Scientist: How does a binder satisfy a surface where lysines and glutamates lie close together, among hydrophobic side chains and the exposed backbone of a strand? That is the problem at this site on an acylphosphatase from the Patescibacteria group.

The target sequence is: MKHLDILLSGRVQGVGLRYQAKETADKLGLYGCARNLNDGGVFIEAEGNKSSLNQFLEWLKSSPGISEIKESEISESKIKGYREFQIY

The starting nanobody is: QVQLVESGGGLVQTGDSLRLSCAASGRTFSSYSTGWFRQAPGKERELVAAISNSGEIEYYADFAKGRFTISRDNAKNMLYLRMSSLKPEDTAVYYCAAFSKSVISTRASRADYWGQGTQVTVSS

The two are predicted to dock like this:
């Protein structure tokens, strides 16, 4: 069980990315959240097993939908105990 | 506080495999997320692959997916990149990098420590 903080920049707001992230997280059994940032980025927290997390990162890398992810930062942090994946 | 030394580069032919190694000096290597960047002439450094300090989270550039494998051995302070199915466009200087905040980043500017680089040349 791992927790990832994922910071995305590029064309990532207003393109359905957070909704698609929730759909993908739900399919992979990941919990967490996705939120827009004031600087135009998206911040995602995802908790789950390493296999599902690596698949989630693979999906993000494809620039889902009409998004264009220019840069990504990923870090591990402590489990927060999310019980669902929410959009904020 | 970390010194990184790459090795394993060389001249190979299209389709060959090559393993790059990065030796770290310093007792805190296991605290850093690490990765490989490459730089072709006239281009910016670009991320090839990165691996978390635990070794459990891996990130690959699209061009590397399915062909390259990153791994680390924290007991030996080593980072590796196994490259297979090499193509002429993989020709570049390959750099080992470490991130002091234990992040994986696609931005070269976020890396705090760099090796000297090792040349990989892939001929037709």
């Amino acid at each position: 069980m791992k927790h990832l903080d994922i910071l995305l920049s590029g064309r990532v707001q207003g393109v359905g990315l957070r909704y698609q992230a929730k759909e993908t997280a739900d399919k992979l059994g990941l919990y967490g959240c996705a939120r827009n940032l004031n600087d135009g980025g998206v911040f995602i927290e995802a908790e789950g097993n390493k296999s599902s997390l690596n698949q989630f990162l693979e999906w993000l890398k494809s620039s889902p939908g009409i998004s264009e992810i220019k840069e990504s930062e990923i870090s591990e942090s402590k489990i927060k105990g999310y019980r669902e994946f929410q959009i904020y | 506080q970390v010194q990184l030394v790459e090795s394993g580069g060389g001249l190979v032919q299209t389709g060959d495999s090559l393993r790059l190694s990065c030796a770290a000096s310093g007792r805190t290597f296991s605290s850093y997320s690490t990765g490989w960047f490459r730089q072709a002439p006239g281009k910016e450094r670009e991320l090839v692959a990165a691996i978390s300090n635990s070794g459990e989270i891996e990130y690959y550039a699209d061009f590397a997916k399915g062909r390259f494998t990153i791994s680390r051995d924290n007991a030996k302070n080593m980072l590796y990149l196994r490259m297979s199915s090499l193509k002429p466009e993989d020709t570049a200087v390959y750099y080992c990098a470490a991130f002091s905040k234990s992040v994986i980043s696609t931005r070269a500017s976020r890396a705090d420590y760099w090796g000297q680089g090792t040349q990989v040349t892939v001929s037709s």

Colleague: The nanobody's CDR2 loop meets the target's helix around Asn54 and the strand residues Lys2, Leu4 and Glu76, while CDR3 runs along the target's Glu71 to Ile74. Numbering is sequential along each chain, not by an antibody scheme. All structures and outcomes here are computed, and none is confirmed by experiment.

Scientist: Each round alters the parent, the best nanobody so far. What comes of glycine in place of Ser102 and lysine in place of Arg110?

Colleague: The pair is predicted to be harmless but no better, so the parent stays. Position 102 only grazes the target either way. Lys110 keeps the salt bridge to the target's Glu73, though both it and the binder's Ser105 lose their packing there.

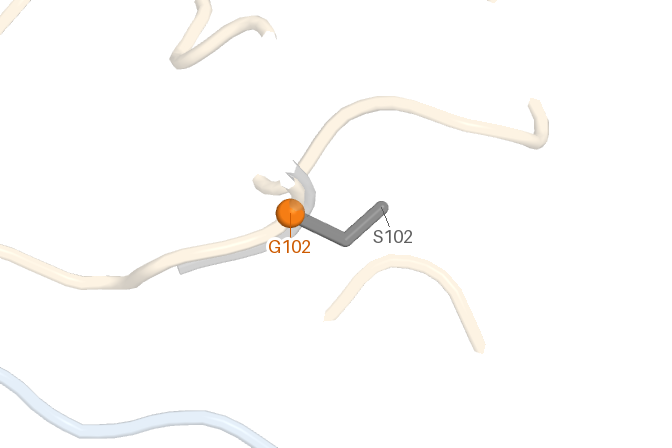
Glycine in place of Ser102, with no target residue near enough to draw; close-ups show old side chains gray, new ones orange and target residues blue. These views use one predicted model apiece and draw its polar contacts as dashes; a bond that most other predictions lack is treated as absent in the text.

Scientist: What about tyrosine in place of Glu58 and lysine in place of Thr106?

Colleague: That is computed to be strongly unfavorable, leaving no reliable pose. In the parent, Glu58 hydrogen-bonds to the target's Asn54 through a backbone contact, and Thr106 pairs with the backbone of the target's Ser72. Larger side chains may crowd these close approaches.

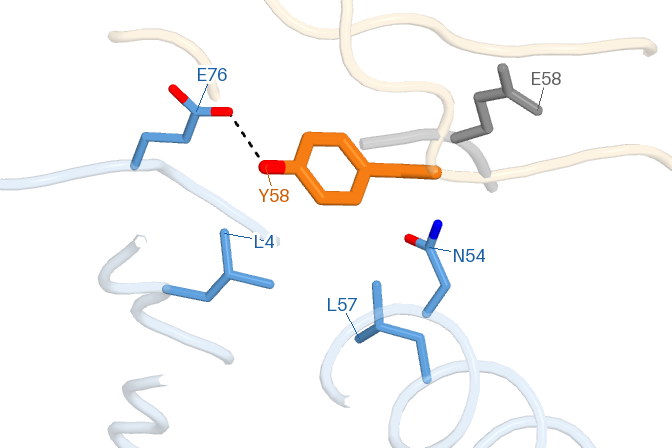
Tyrosine in place of Glu58, with the target's Leu4, Asn54, Leu57 and Glu76.

Scientist: And valine in place of Ile57 with histidine in place of Val103?

Colleague: These are expected to hurt badly, and the docking becomes uncertain. Ile57 rests on the target's Leu4 and Glu76, while Val103 only skims the strand. Valine may leave a gap or histidine may not fit.

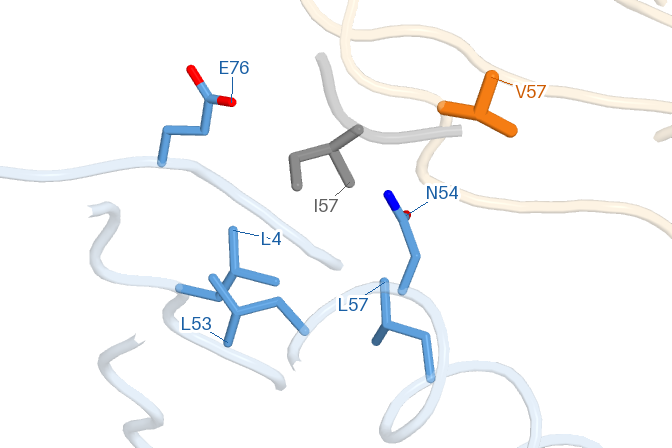
Valine in place of Ile57, laid onto the parent's pose, with the target's Leu4, Leu53 and Leu57.

Scientist: Suppose we put glutamine in place of both Asn53 and Glu56.

Colleague: The change is predicted to be very harmful, with no trustworthy complex. The binder's Asn53 makes little contact, but Glu56 lies against the target's Lys2 and Lys50 and forms a salt bridge with Lys2. Losing that charge is a plausible cause.

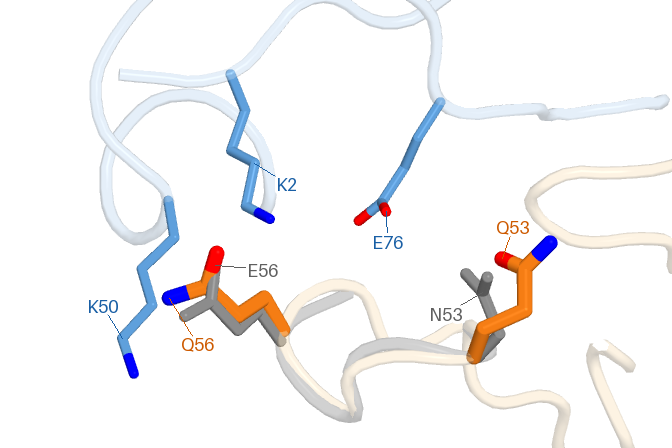
Glutamines in place of Glu56 and Asn53, laid onto the parent's pose, with the target's Lys2, Lys50 and Glu76.

Scientist: How about tyrosine in place of Glu56, valine in place of Ile104, serine in place of Thr106 and threonine in place of Arg107?

Colleague: Together they are computed to be highly unfavorable, and no clear binding mode emerges. They remove the charges that pair with the target's Lys2 and Glu71, and trim the residues lying along its Ile74 and Ser72. No single substitution can be blamed.

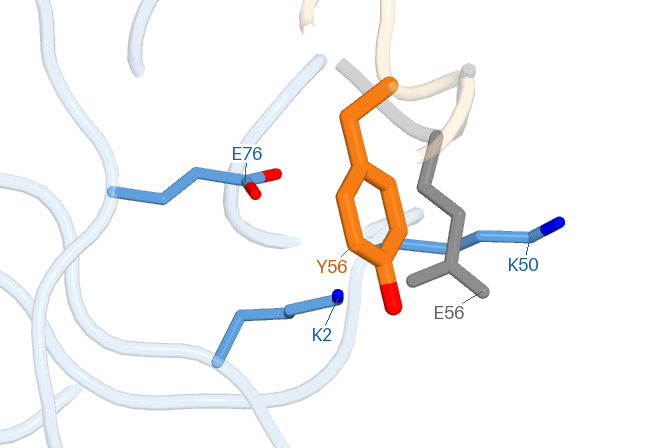
Tyrosine in place of Glu56, laid onto the parent's pose, with the target's Lys2, Lys50 and Glu76.

Scientist: What follows from valine in place of Tyr59 and glutamine in place of Arg110?

Colleague: This round is expected to hurt greatly, with no dependable pose. Tyr59 lies on the target's Lys61 and Ile74, a span valine probably cannot cover. Glutamine also lacks the charge for a salt bridge with the target's Glu73.

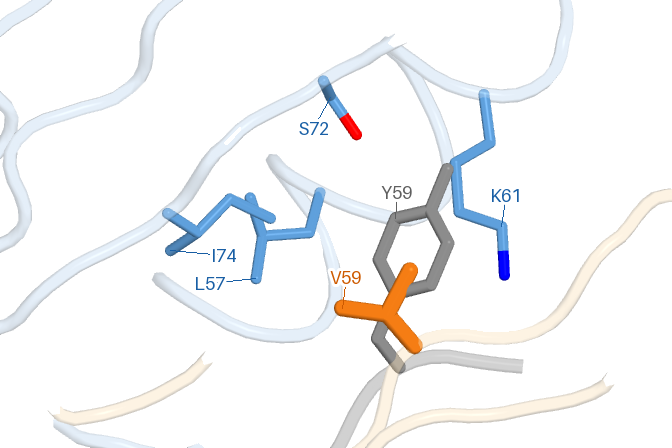
Valine in place of Tyr59, with the target's Leu57, Lys61, Ser72 and Ile74.

Scientist: And phenylalanine in place of Ile104 with asparagine in place of Thr106?

Colleague: They are predicted to be severely harmful, and the nanobody's placement is unresolved. Both original residues pair backbone to backbone with the target, at Ile74 and Ser72. Isoleucine and threonine branch near the backbone and favor an extended chain, which the replacements may support less well.

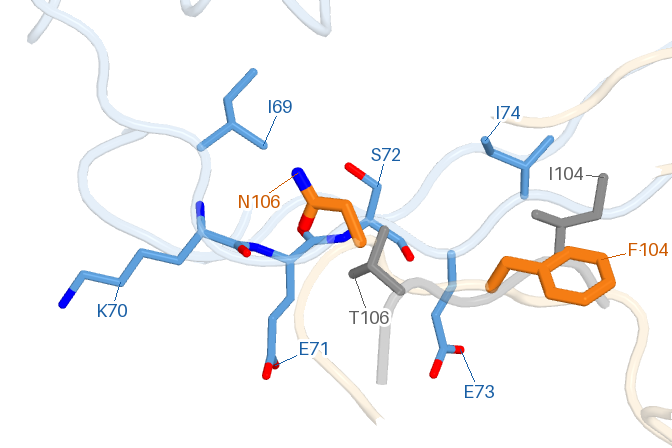
Phenylalanine in place of Ile104 and asparagine in place of Thr106, laid onto the parent's pose, with the target's Ile69 to Ile74.

Scientist: What of asparagine in place of Ile57 and leucine in place of Arg107?

Colleague: The result is computed to be very unfavorable, again without a reliable pose. A polar amide replaces the hydrocarbon that covers the target's Leu4, and leucine cannot form arginine's salt bridge with the target's Glu71. Either could matter.

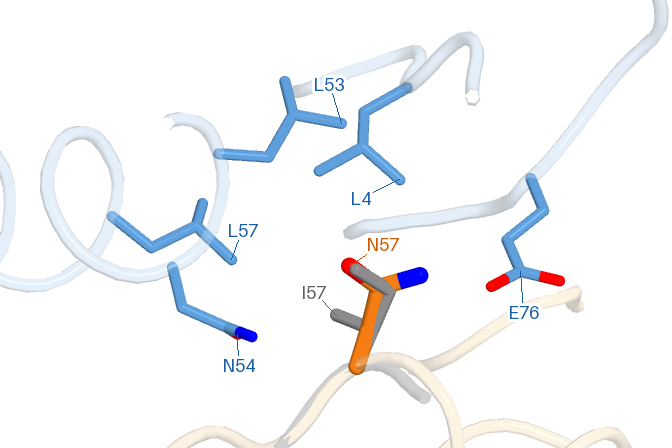
Asparagine in place of Ile57, laid onto the parent's pose, with the target's Leu4, Leu53 and Asn54.

Scientist: Now take aspartate in place of Glu56 and glycine in place of Ser102.

Colleague: This pair is predicted to be helpful and becomes the parent. The shorter acid forms salt bridges with the target's Lys50 as well as Lys2, and keeps the backbone hydrogen bond to its Asn54. That seems to outweigh sitting near the target's Glu76, which also loses its hydrogen bond from the binder's Ser52. Gly102 remains peripheral, so aspartate is the likelier contributor, though it is not tested alone.

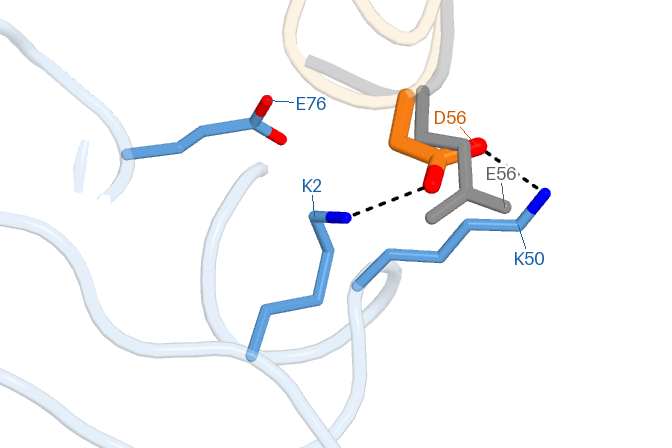
Aspartate in place of Glu56, with the target's Lys2, Lys50 and Glu76.

Scientist: From there, what about tyrosine in place of Ile57 and arginine in place of Ile104?

Colleague: Those are expected to hurt severely, and no convincing complex forms. Tyrosine may be too bulky for the space by the target's Leu4, while arginine brings a long, charged chain to the backbone pairing with its hydrophobic Ile74.

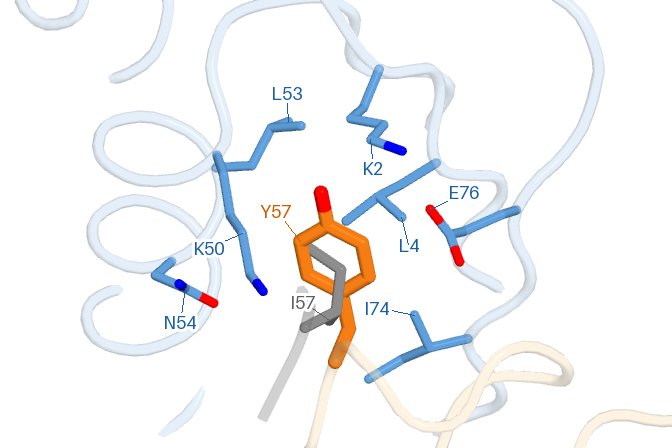
Tyrosine in place of Ile57, with the target's Lys2, Leu4, Leu53 and Ile74.

Scientist: And asparagine in place of Asp56 with tyrosine in place of Val103?

Colleague: That is predicted to be very harmful, leaving the pose uncertain. Asparagine keeps aspartate's shape but cannot form salt bridges with the target's Lys2 and Lys50. Every variant with a neutral residue here fares badly, but always alongside other changes, in this case a large ring where valine rests on the target's Glu73.

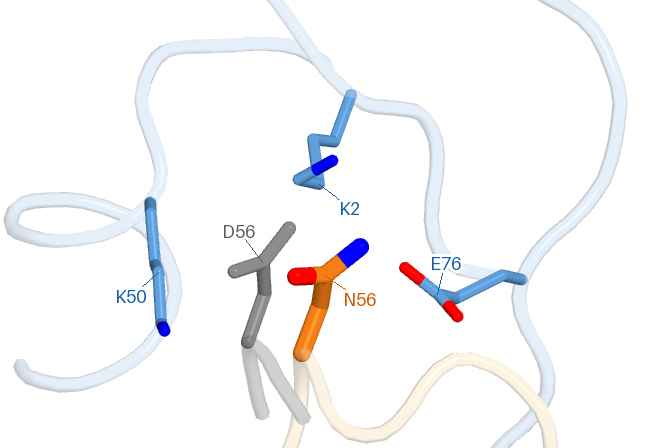
Asparagine in place of Asp56, with the target's Lys2, Lys50 and Glu76.

Scientist: What happens with aspartate in place of Ser54 and threonine in place of Val103?

Colleague: The combination is computed to be favorable and is carried forward. Asp54 trades serine's hydrogen bond to the target's Glu76 for a salt bridge with its Lys2, despite lying near that glutamate. Thr103 gives up packing on the target's Glu73 and hydrogen-bonds to its Ser75. The binder's Tyr59 and Ser105 also gain hydrogen bonds, to the target's Ser72 and Glu73 respectively, so the benefit may be shared across both loops.

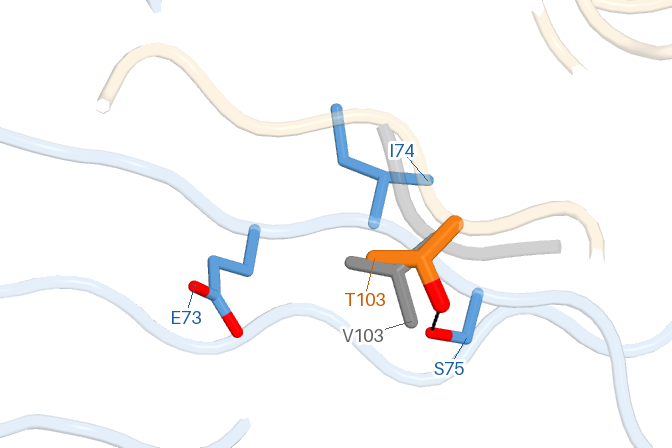
Threonine in place of Val103, with the target's Glu73, Ile74 and Ser75.

Scientist: How do alanine in place of Ser33 and threonine in place of Glu58 fare?

Colleague: They are expected to help, and they join the parent. Position 33, in CDR1, has no lasting target contact, and Thr58 preserves the backbone hydrogen bond to the target's Asn54. Thr103 now leans on the target's Ser75 instead of hydrogen-bonding to it. These contacts do not explain the gain.

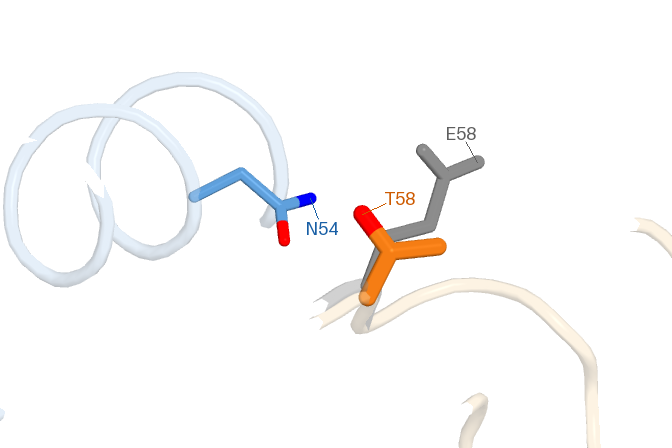
Threonine in place of Glu58, with the target's Asn54.

Scientist: What about valine in place of Thr34 and glycine in place of Ser100?

Colleague: The pair is predicted to be harmless, with no real gain, and is not kept. Neither position steadily touches the target before or after.

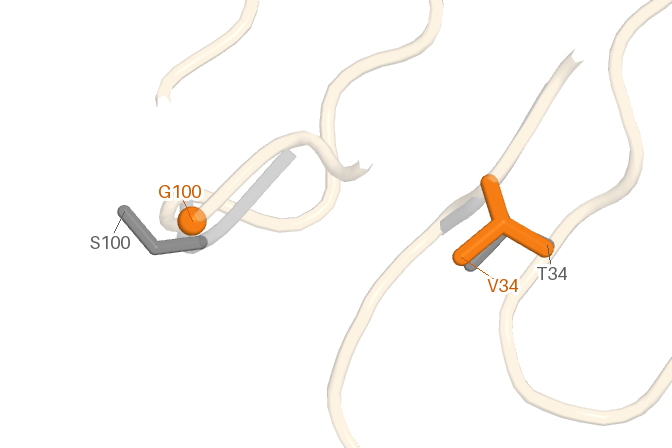
Valine in place of Thr34 and glycine in place of Ser100, with no target residue near enough to draw.

Scientist: And glycine in place of Thr28, valine in place of Thr34, tyrosine in place of Phe99 and valine in place of Ala111?

Colleague: This set is computed to be favorable and makes the new parent. None of these CDR1 and CDR3 residues holds a contact with the target, and the binder's Arg110 even loses its packing on the target's Glu73. An effect on loop shape is possible, but the contacts offer no explanation.

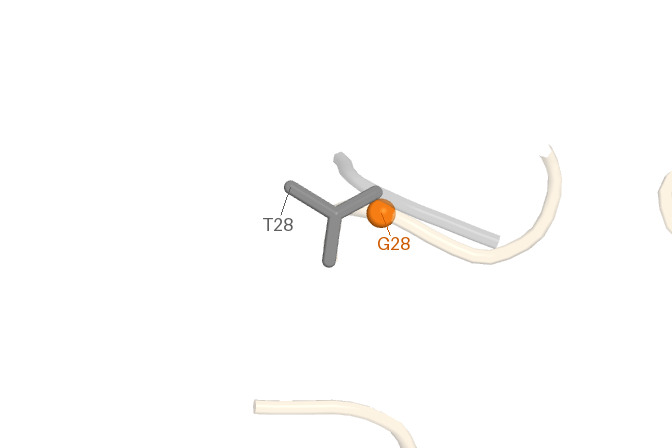
Glycine in place of Thr28, with no target residue near enough to draw.

Scientist: Consider glutamate in place of Asp54 and lysine in place of Arg110.

Colleague: These are expected to hurt, so the parent stands. Their salt bridges to the target's Lys2 and Glu73 survive. However, although Glu54 avoids the target's Glu76, the binder's Asp56 now lies near it, and Ser105 loses its hydrogen bond to the target's Glu73. Lys110 is tolerated in the first round, which casts some suspicion on the longer acid, but that parent differs.

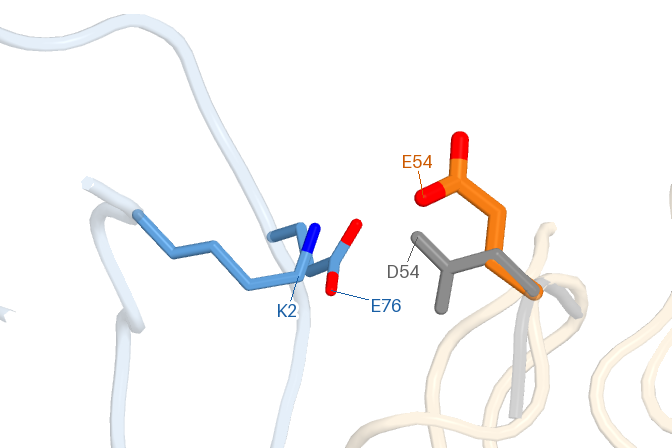
Glutamate in place of Asp54, with the target's Lys2 and Glu76.

Scientist: What about aspartate in place of Gly102 and alanine in place of Arg107?

Colleague: The pair is predicted to be harmful and is dropped. Asp102 brings a negative charge near the target's Glu76 without gaining a salt bridge. Ala107 still touches the target's Glu71 but removes a positive charge beside an acidic strand. Ser105 again loses its hydrogen bond, and new packing of Ile104 on the target's Ile74 apparently cannot compensate.

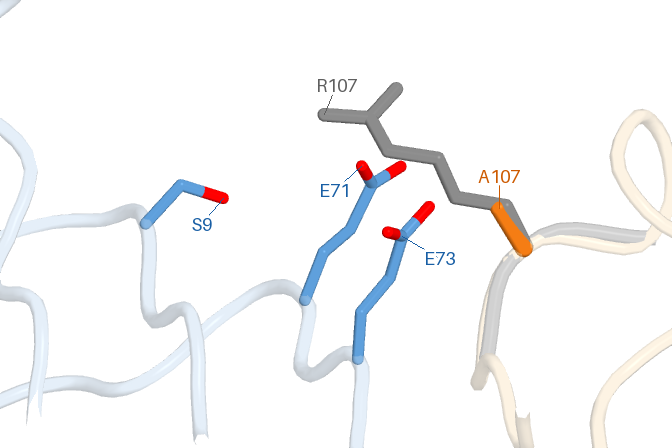
Alanine in place of Arg107, with the target's Ser9, Glu71 and Glu73.

Scientist: And glutamate in place of Gly102 with leucine in place of Ile104?

Colleague: That is computed to be strongly unfavorable. Yet Leu104 keeps the backbone pairing with the target's Ile74 and packs against it, while Glu102 only brushes the strand. The binder's framework Lys65 comes off the target's Lys61, which hardly explains so large a drop. Added negative charge or the loss of isoleucine's branching might contribute.

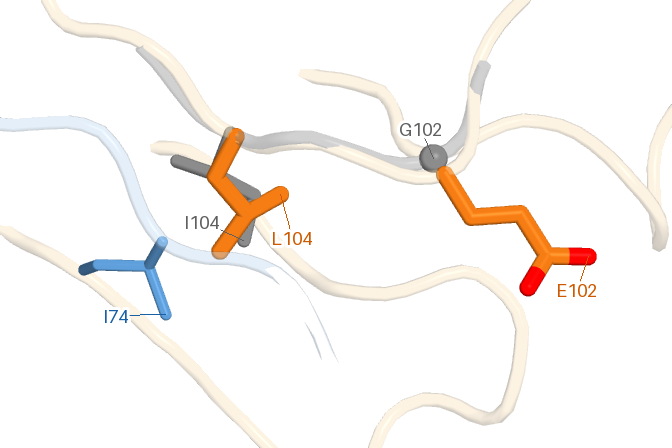
Leucine in place of Ile104 and glutamate in place of Gly102, with the target's Ile74.

Scientist: Which design comes out best overall?

Colleague: The current parent, which is predicted to be far better than the start. It carries Gly28, Ala33, Val34, Asp54, Asp56, Thr58, Tyr99, Gly102, Thr103 and Val111.

Its sequence is: QVQLVESGGGLVQTGDSLRLSCAASGRGFSSYAVGWFRQAPGKERELVAAISNDGDITYYADFAKGRFTISRDNAKNMLYLRMSSLKPEDTAVYYCAAYSKGTISTRASRVDYWGQGTQVTVSS

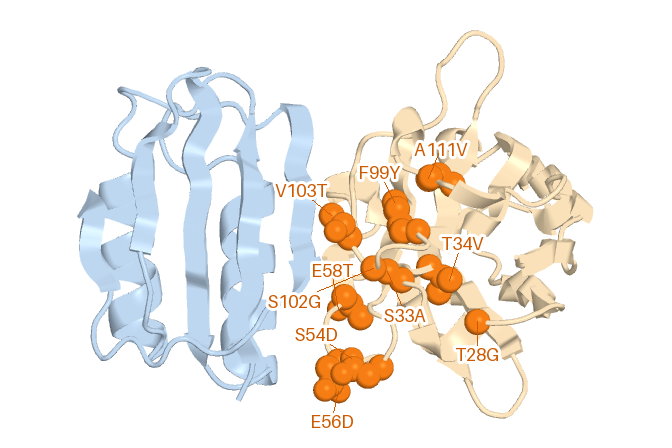
The final complex, with the target pale blue, the binder pale orange and side chains that differ from the start as orange spheres.

Scientist: So what does this target want from a binder?

Colleague: In CDR2, the predictions favor short acids at 54 and 56, both facing the target's Lys2, with Asp56 also reaching its Lys50. They favor isoleucine at 57 against the target's Leu4 and Leu53, threonine at 58 with a backbone hydrogen bond to its Asn54, and tyrosine at 59 across its Lys61 and Ile74. The framework's Asp62 adds a salt bridge to that lysine.

In CDR3, they favor a compact Thr103 by the target's Ser75, and the branched Ile104 and Thr106 pairing with its strand backbone. Ser105 and a positive charge at 110 engage the target's Glu73, while Arg107 lies against its Glu71.

They argue against neutralizing 56 or 110, placing acids at 102, putting large rings at 57, 58 or 103, and reshaping 57, 59, 104 or 106. Because substitutions always come in groups here, each of these preferences remains an inference.